The surface covered by this 75-residue helical minibinder is made mostly of β-strands, and belongs to an outer membrane β-barrel domain-containing protein from Vibrionaceae. Aromatic and aliphatic side chains lie among glycines and alanines along much of it, giving way at one end to polar and acidic residues. All structures and changes in binding described here come from computation, and none has been checked by experiment.

Target sequence: MKKALLLLPLLLSSTAFAGNHQIGFGIGGGSTDGPNDWSDSGFAGKIDYAYQFHPNFAAEIGYAGVAGMTSNIVTTVLGTTKQEVQYSTGFVGLKAGVSPVSFLNLYVVGGANYSDVEKTYTPSGGTERTDSHTGLHPYYGAGTELVFFSTVGLNLEYRKFVLADDFESDVVFAGMNIKF

Starting binder: NHHHLKEEVERTRREALEAFDEYRAAAKELIDVAADGDSSDEEIARALARLGEKTFKTAVAAIRYIEAKRRLRDQ

Folding the sequences together gives this model.
């Protein structure tokens, strides 16, 4: 009996390779903040793929971004300026989770993201300028997923992306995962 | 041409907002179906399929808007 329990992880690993693919789509909102009171917010989109290689672990790859939908006006000791920031990022990482009941997954994610952060501003009395920066930085997050019919998950997750140029973004995604 | 690119940014912004409105309608439909105790598995599955379609459409629209703004930056 107890020796059979030592074989269970191996059998689950074999089953995990058969049909443990996931494609996800997410939308939501996020804020993007940086030095010198740079801040913007907007709606967010994400597309990802994950592969479950262990009952509790998956590898993920994806693409996400937050579009600046509203210009921010910042008043500082140095003057008033228009500030807008948006970004896109490709990411690769790991998802780790547990399933307390059959229809519910709780998980965390973490990895590396390669971002392109675009800044737009107009100095007082100056011309509008747009700068961009790229870089490789960490991300992490946590989420929950409700599973229907063993094939469709609805998830709600928070992610923090560390971005280029000392920016960071907090994003909440509501999404759907298709498991096959 | 930066006028063409500005038009593209505005068009993709409108398309993203329209897609998001459709997403909200699909989300409301799922909530209504889930709250109705008499809903069948087929009704729930159909609402989930519509929500998935609109989620994907909105996610793609957001990405297209970001890319349009990037192209304008590069002029």
């Amino acid at each position: 009996m107890k020796k059979a329990l030592l074989l269970l992880p191996l059998l689950l690993s074999s089953t995990a390779f058969a049909g443990n693919h996931q494609i996800g789509f997410g939308i939501g909102g996020g804020s993007t903040d940086g030095p010198n009171d740079w801040s913007d917010s907007g709606f967010a989109g994400k597309i990802d793929y994950a592969y479950q290689f262990h009952p509790n672990f998956a590898a993920e790859i994806g693409y996400a971004g937050v579009a600046g939908m509203t210009s921010n006006i910042v008043t500082t000791v140095l003057g008033t300026t228009k500030q807008e920031v948006q970004y896109s990022t490709g990411f690769v990482g790991l998802k780790a989770g547990v399933s307390p009941v059959s229809f519910l997954n709780l998980y965390v994610v973490g990895g590396a993201n390669y971002s392109d952060v675009e800044k737009t501003y107009t100095p007082s009395g100056g011309t509008e300028r747009t700068d961009s920066h790229t870089g490789l930085h960490p991300y992490y997050g946590a989420g929950t997923e409700l599973v229907f019919f063993s094939t469709v998950g609805l998830n709600l997750e928070y992610r923090k992306f560390v971005l280029a140029d000392d920016f960071e973004s907090d994003v909440v995604f509501a999404g759907m995962n298709i498991k096959f | 041409n930066h006028h063409h690119l500005k038009e593209e940014v505005e068009r993709t912004r409108r398309e993203a907002l329209e897609a998001f409105d459709e997403y909200r309608a699909a989300a409301k439909e799922l909530i209504d179906v889930a709250a109705d105790g008499d809903s069948s598995d087929e009704e729930i599955a159909r609402a989930l399929a519509r929500l998935g379609e609109k989620t994907f459409k909105t996610a793609v629209a957001a990405i297209r808007y970001i890319e349009a703004k990037r192209r304008l930056r590069d002029q």

The binder's second helix makes most of the contacts. Each variant carries one or more mutations in the template, meaning the best binder so far, and is compared with it.

R73Y replaces a second-helix arginine that forms a salt bridge with target D116 and rests against E118, T130 and S132. With R73Y in place, the binder is predicted to roughly match the template, which is retained. The tyrosine hydrogen-bonds to target E84 and lies against Q86, T120 and T130, plausibly making up for the lost ion pair.

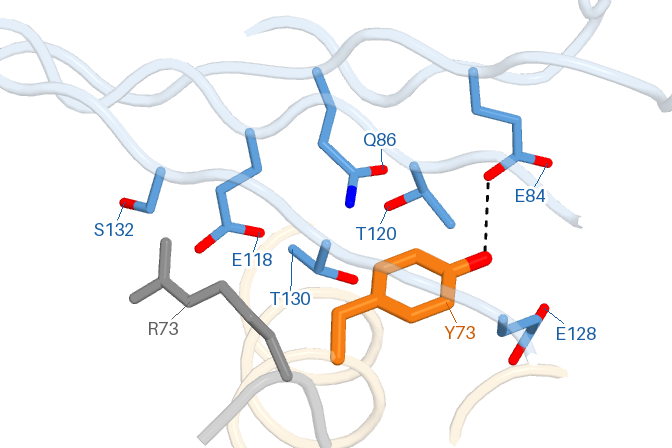
R73Y near target E84, Q86, E118 and T130, with the old side chain gray, the new one orange and target residues blue. In every panel, a dashed line is a polar contact in that particular model; the text follows the consensus of the predictions, so the two can differ.

T58L enlarges a threonine that touches target I27 from the middle of the same helix. The modelled interaction loses strength against the template. The variant cannot be placed reliably on the target, so the structural cause is unknown.

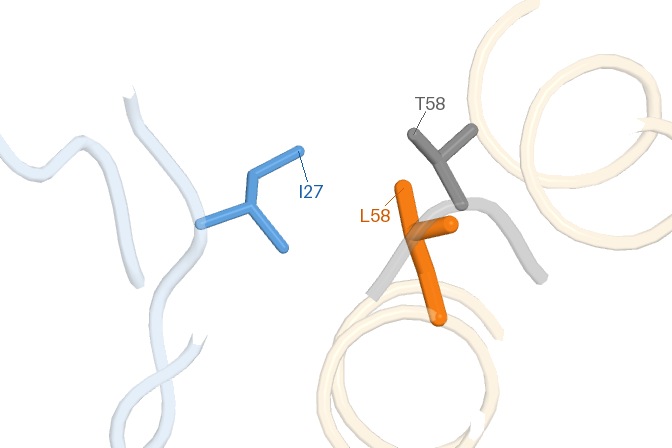
T58L beside target I27.

T55R puts a long, charged side chain where threonine meets target F25. On this prediction, it would make binding much weaker. No dependable binding geometry emerges, though arginine is probably hard to accommodate against such a nonpolar patch.

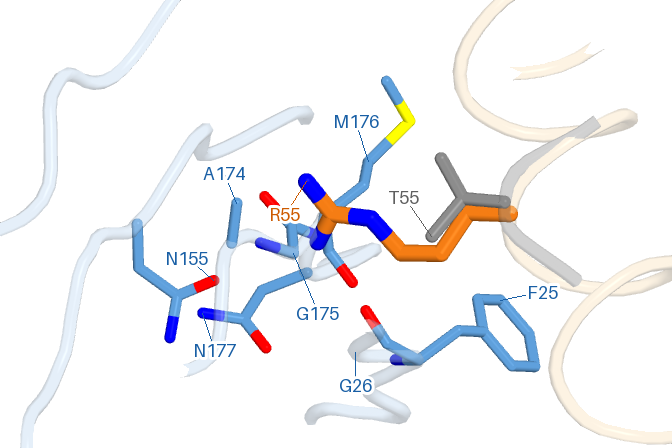
T55R, laid onto the template's pose, near target F25, G26, A174 and M176.

F56Y adds a hydroxyl to the neighbouring ring, which also leans on target F25. Predicted binding stays about the same, and the template stands. Tyrosine preserves the contact, suggesting that the ring does the work.

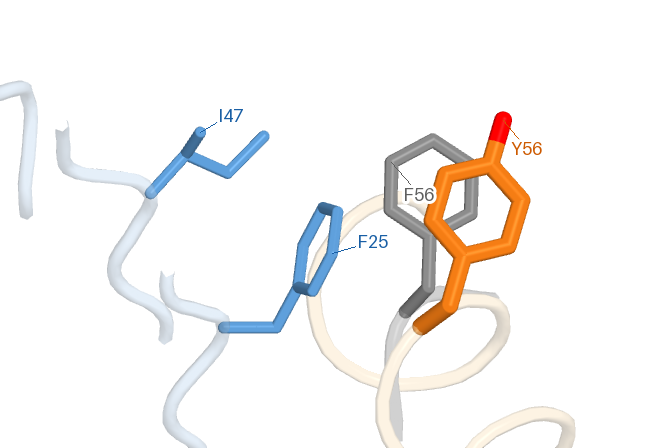
F56Y with target F25 and I47.

I63L moves the branch point of a side chain lying against target I47 and Y63. What it produces is much tighter computed binding, and the variant becomes the template. Leucine keeps both partners and reaches target G45 and A64 too, while the backbone of binder I66 gains a hydrogen bond to target Q86. Branching farther from the backbone probably fits the low surface left by these small residues, and leucine is also generally better suited to a helix.

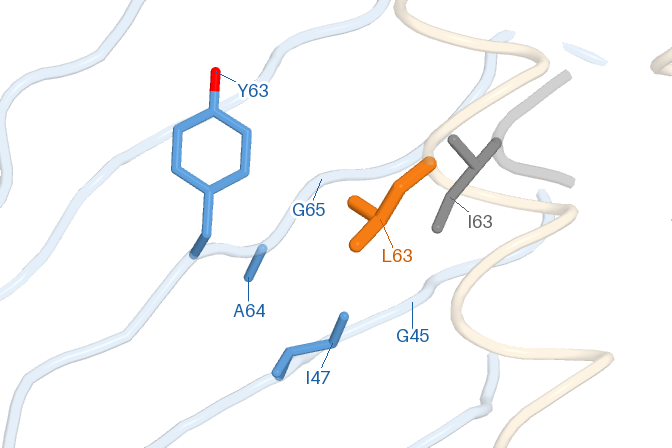
I63L among target G45, I47, Y63 and A64.

A49E introduces an acid earlier in the second helix, where alanine has no persistent partner on the target. With A49E in place, the binder is expected to outperform the template, and the mutation is carried forward. Glutamate touches A4 near the target's N-terminus, but this modest contact does not readily explain the gain.

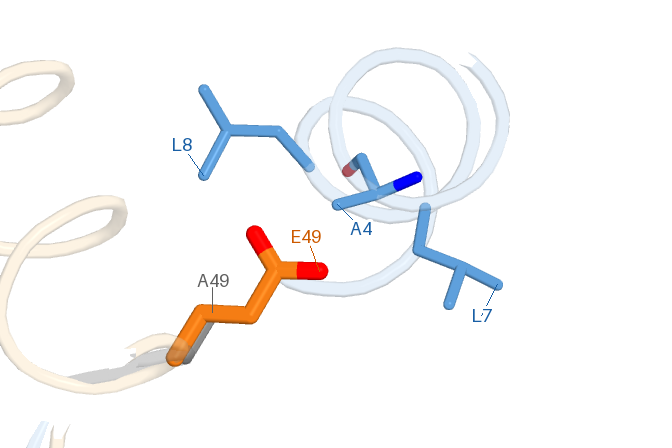
A49E near target A4, L7 and L8.

T58V exchanges hydroxyl for methyl on the threonine next to target I27. The predicted interaction loses a great deal of strength against the template. Valine still meets I27 and adds target F43, so the contacts do not account for the loss. Since leucine also fares poorly here, the hydroxyl may matter, although it shows no hydrogen bond to the target.

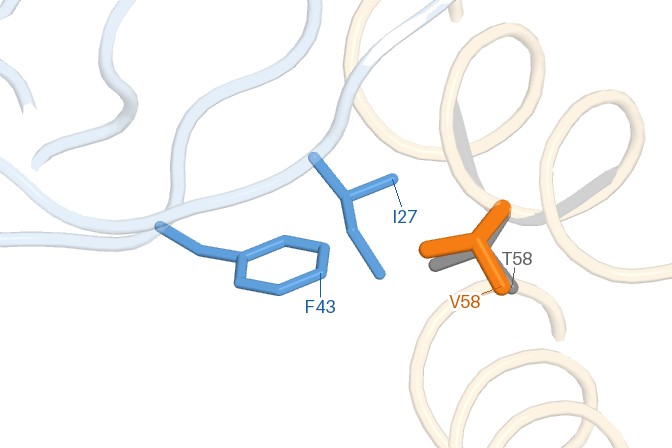
T58V with target I27 and F43.

K69Y replaces a lysine at the polar end that pairs with target E84 and hydrogen-bonds to Q86. On this prediction, binding would be far weaker. Tyrosine lies against Q86 but makes neither polar interaction, and some packing elsewhere lapses, including binder I44 against target F149. The position appears to need a positive group within reach of the acid.

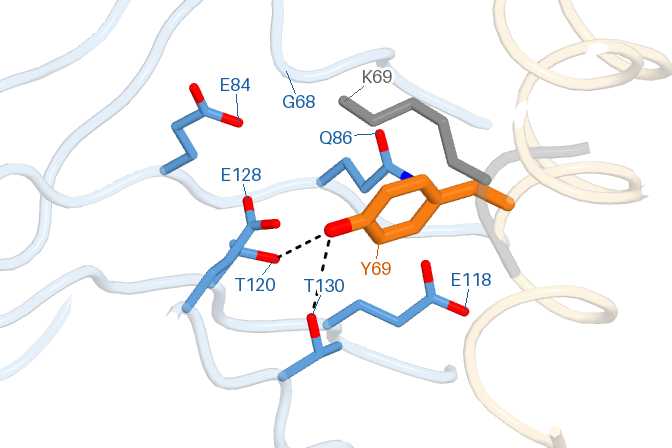
K69Y near target G68, E84 and Q86.

L17F alters a first-helix leucine that makes no lasting contact with the target. Computed binding hardly moves, and leucine stays. The ring reaches target M69, but binder Y65 loses its hold on that same loop residue, so one contact may simply replace another.

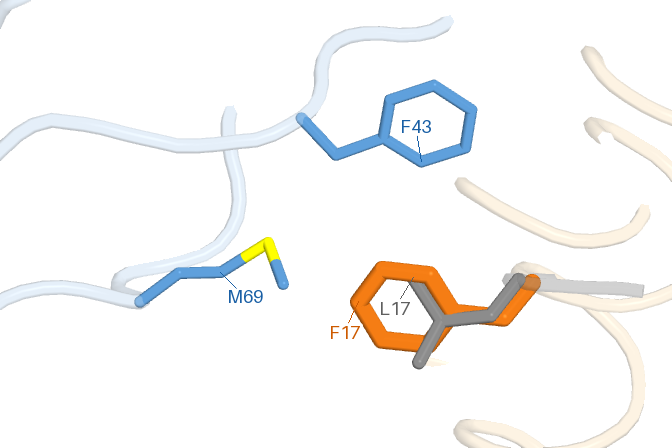
L17F with target F43 and M69.

R70V shortens a second-helix residue that hydrogen-bonds to target S88 and forms a salt bridge with D116. The result is much weaker predicted binding. Valine only grazes target E118, and the backbone bond from binder I66 to target Q86 also disappears. It seems to lack both the length and the charge that this acidic region calls for.

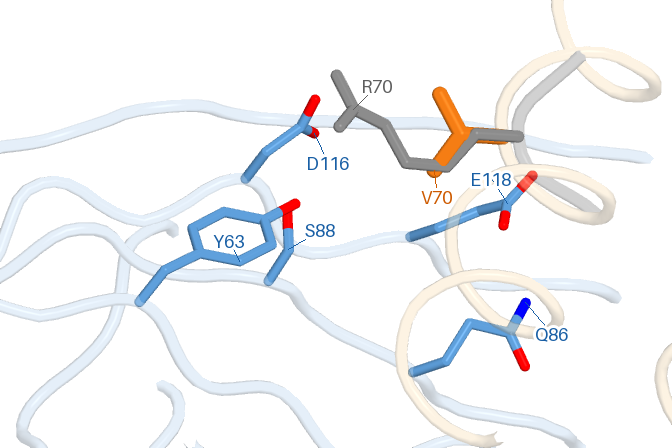
R70V near target S88, D116 and E118.

L51I+A62F changes two second-helix residues: a leucine resting on target M176 and an alanine that just brushes target A44 and G45. With both in place, the binder is predicted to outperform the template and takes over that role. Isoleucine makes only faint contact with M176, whereas phenylalanine spreads across target I27, F43, A44 and G45. Filling the space above the small residues is a plausible explanation, but neither mutation is tested alone.

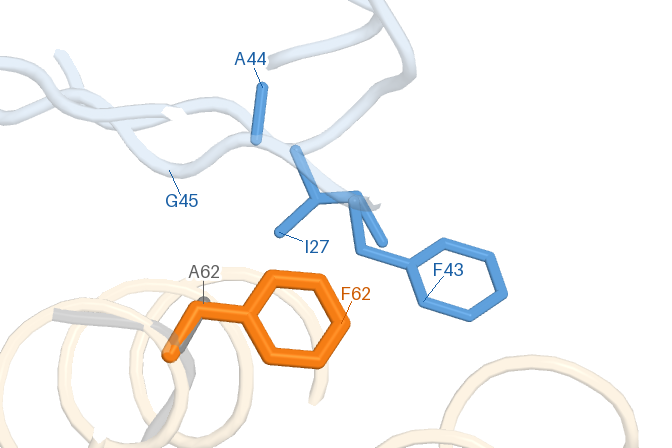
A62F among target I27, F43, A44 and G45.

F62L replaces the ring now covering target I27, F43, A44 and G45. The modelled interaction keeps about the strength of the template, so phenylalanine remains. Leucine holds only F43 and A44, but binder F20 now meets target F43 and binder T55 meets target I27, perhaps in compensation. An aromatic ring appears dispensable here.

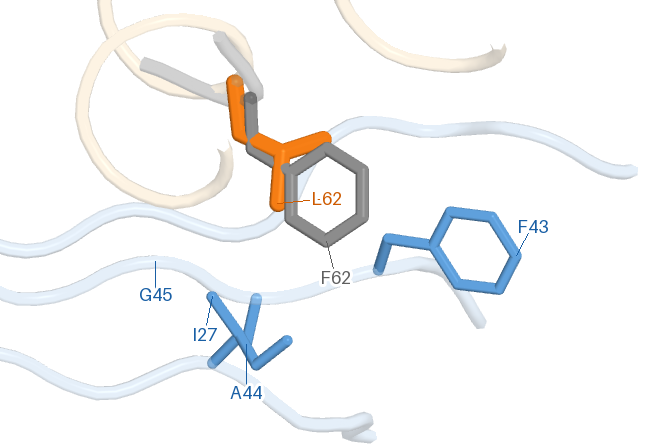
F62L among target I27, F43, A44 and G45.

L30G+F56S removes a first-helix side chain that lightly touches target L154, together with the ring on target F25. On this prediction, the pair would make binding far weaker. Glycine has no stable target contact, while serine still adjoins F25. The smaller side chain may bury too little surface, or glycine may destabilize its helix; the two effects cannot be separated.

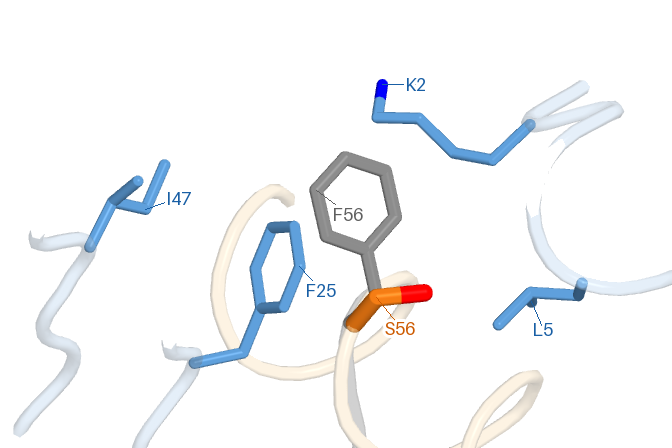
F56S near target L5, F25 and I47.

Y23L+F56I puts aliphatic residues in place of two aromatics, a first-helix tyrosine on target I27 and the phenylalanine on target F25. Predicted binding falls sharply, and no trustworthy arrangement of the complex is found. Broad rings may suit this surface better, but either mutation could be responsible.

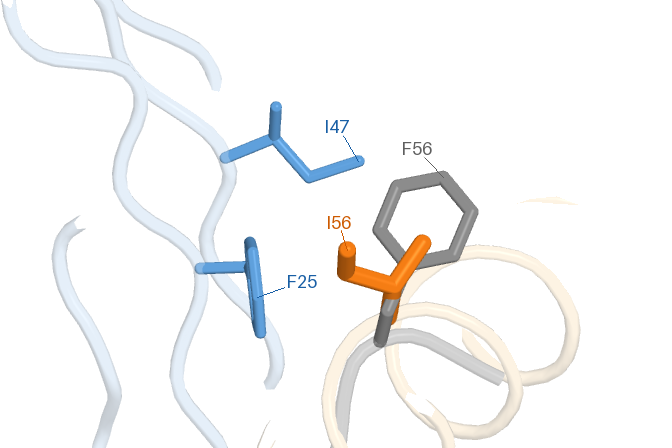
F56I, laid onto the template's pose, with target F25 and I47.

D74R reverses a charge near the binder's C-terminus, where aspartate has no consistent target contact. What it produces is tighter computed binding, and the variant becomes the template. Arginine forms salt bridges with target D116 and E118 and a hydrogen bond with S132. Binder R73 gives up those two acids and is found paired with target E84 and E128. The gain likely comes from replacing a negative charge with a positive one beside an acidic cluster.

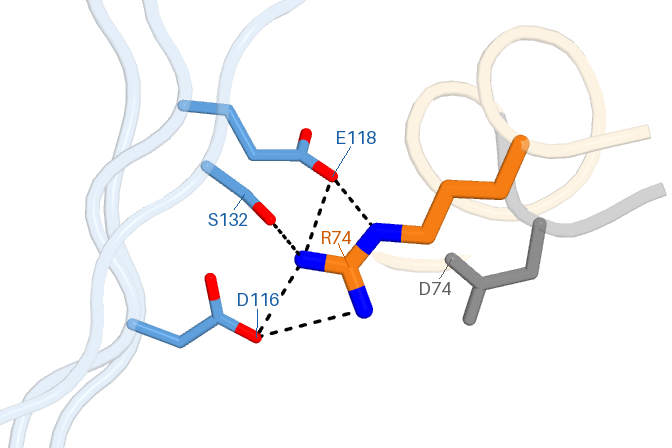
D74R with target D116, E118 and S132.

T55N substitutes another small, neutral, polar residue for the threonine lying on target F25 and G26. With T55N in place, the binder is expected to be about level with the template, and threonine is kept. Asparagine retains F25 and trades the G26 contact for a hydrogen bond to the backbone of target A174. Taken with T55R, this suggests that the site tolerates polarity in a compact, uncharged side chain.

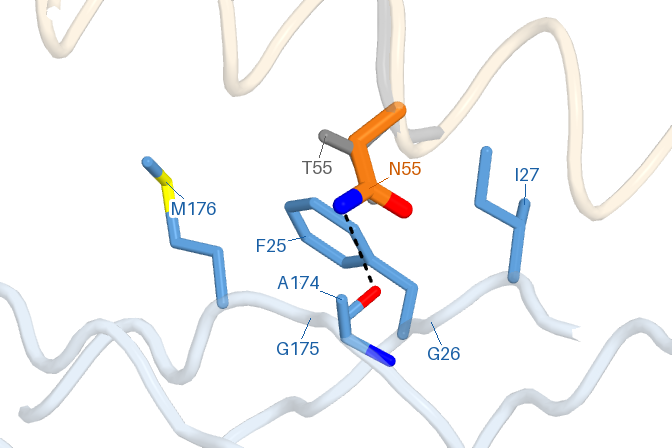
T55N near target F25, G26 and A174.

The best design of the series carries A49E+L51I+A62F+I63L+D74R. It is predicted to bind far better than the starting binder, and its interface is modelled with confidence.

Final binder: NHHHLKEEVERTRREALEAFDEYRAAAKELIDVAADGDSSDEEIARALERIGEKTFKTAVAFLRYIEAKRRLRRQ

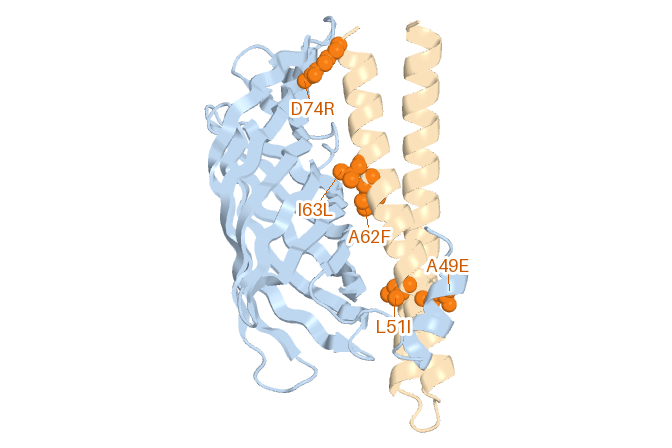
The final complex, with the target pale blue, the binder pale orange and side chains that differ from the start as orange spheres.

For this target, the predictions favor a helix that is largely nonpolar along the strands and positively charged at the acidic end. In the centre, they prefer leucine to isoleucine at binder position 63, over target G45, I47, Y63 and A64. Position 62 accepts phenylalanine or leucine, both assessed alongside isoleucine at 51. Phenylalanine and tyrosine serve equally at 56, and the binder's Y23 and L30 are prudent to keep, although the evidence for them comes only from paired mutations. Position 55 suits threonine or asparagine, 58 prefers threonine, and glutamate at 49 is favored for unclear reasons.

Facing target E84, D116 and E118, the predictions favor long basic side chains, namely binder K69, R70 and R74, while position 73 takes either arginine or tyrosine. They disfavor tyrosine at 69, valine at 70, arginine at 55, and leucine or valine at 58, where even added nonpolar contact can accompany weaker predicted binding.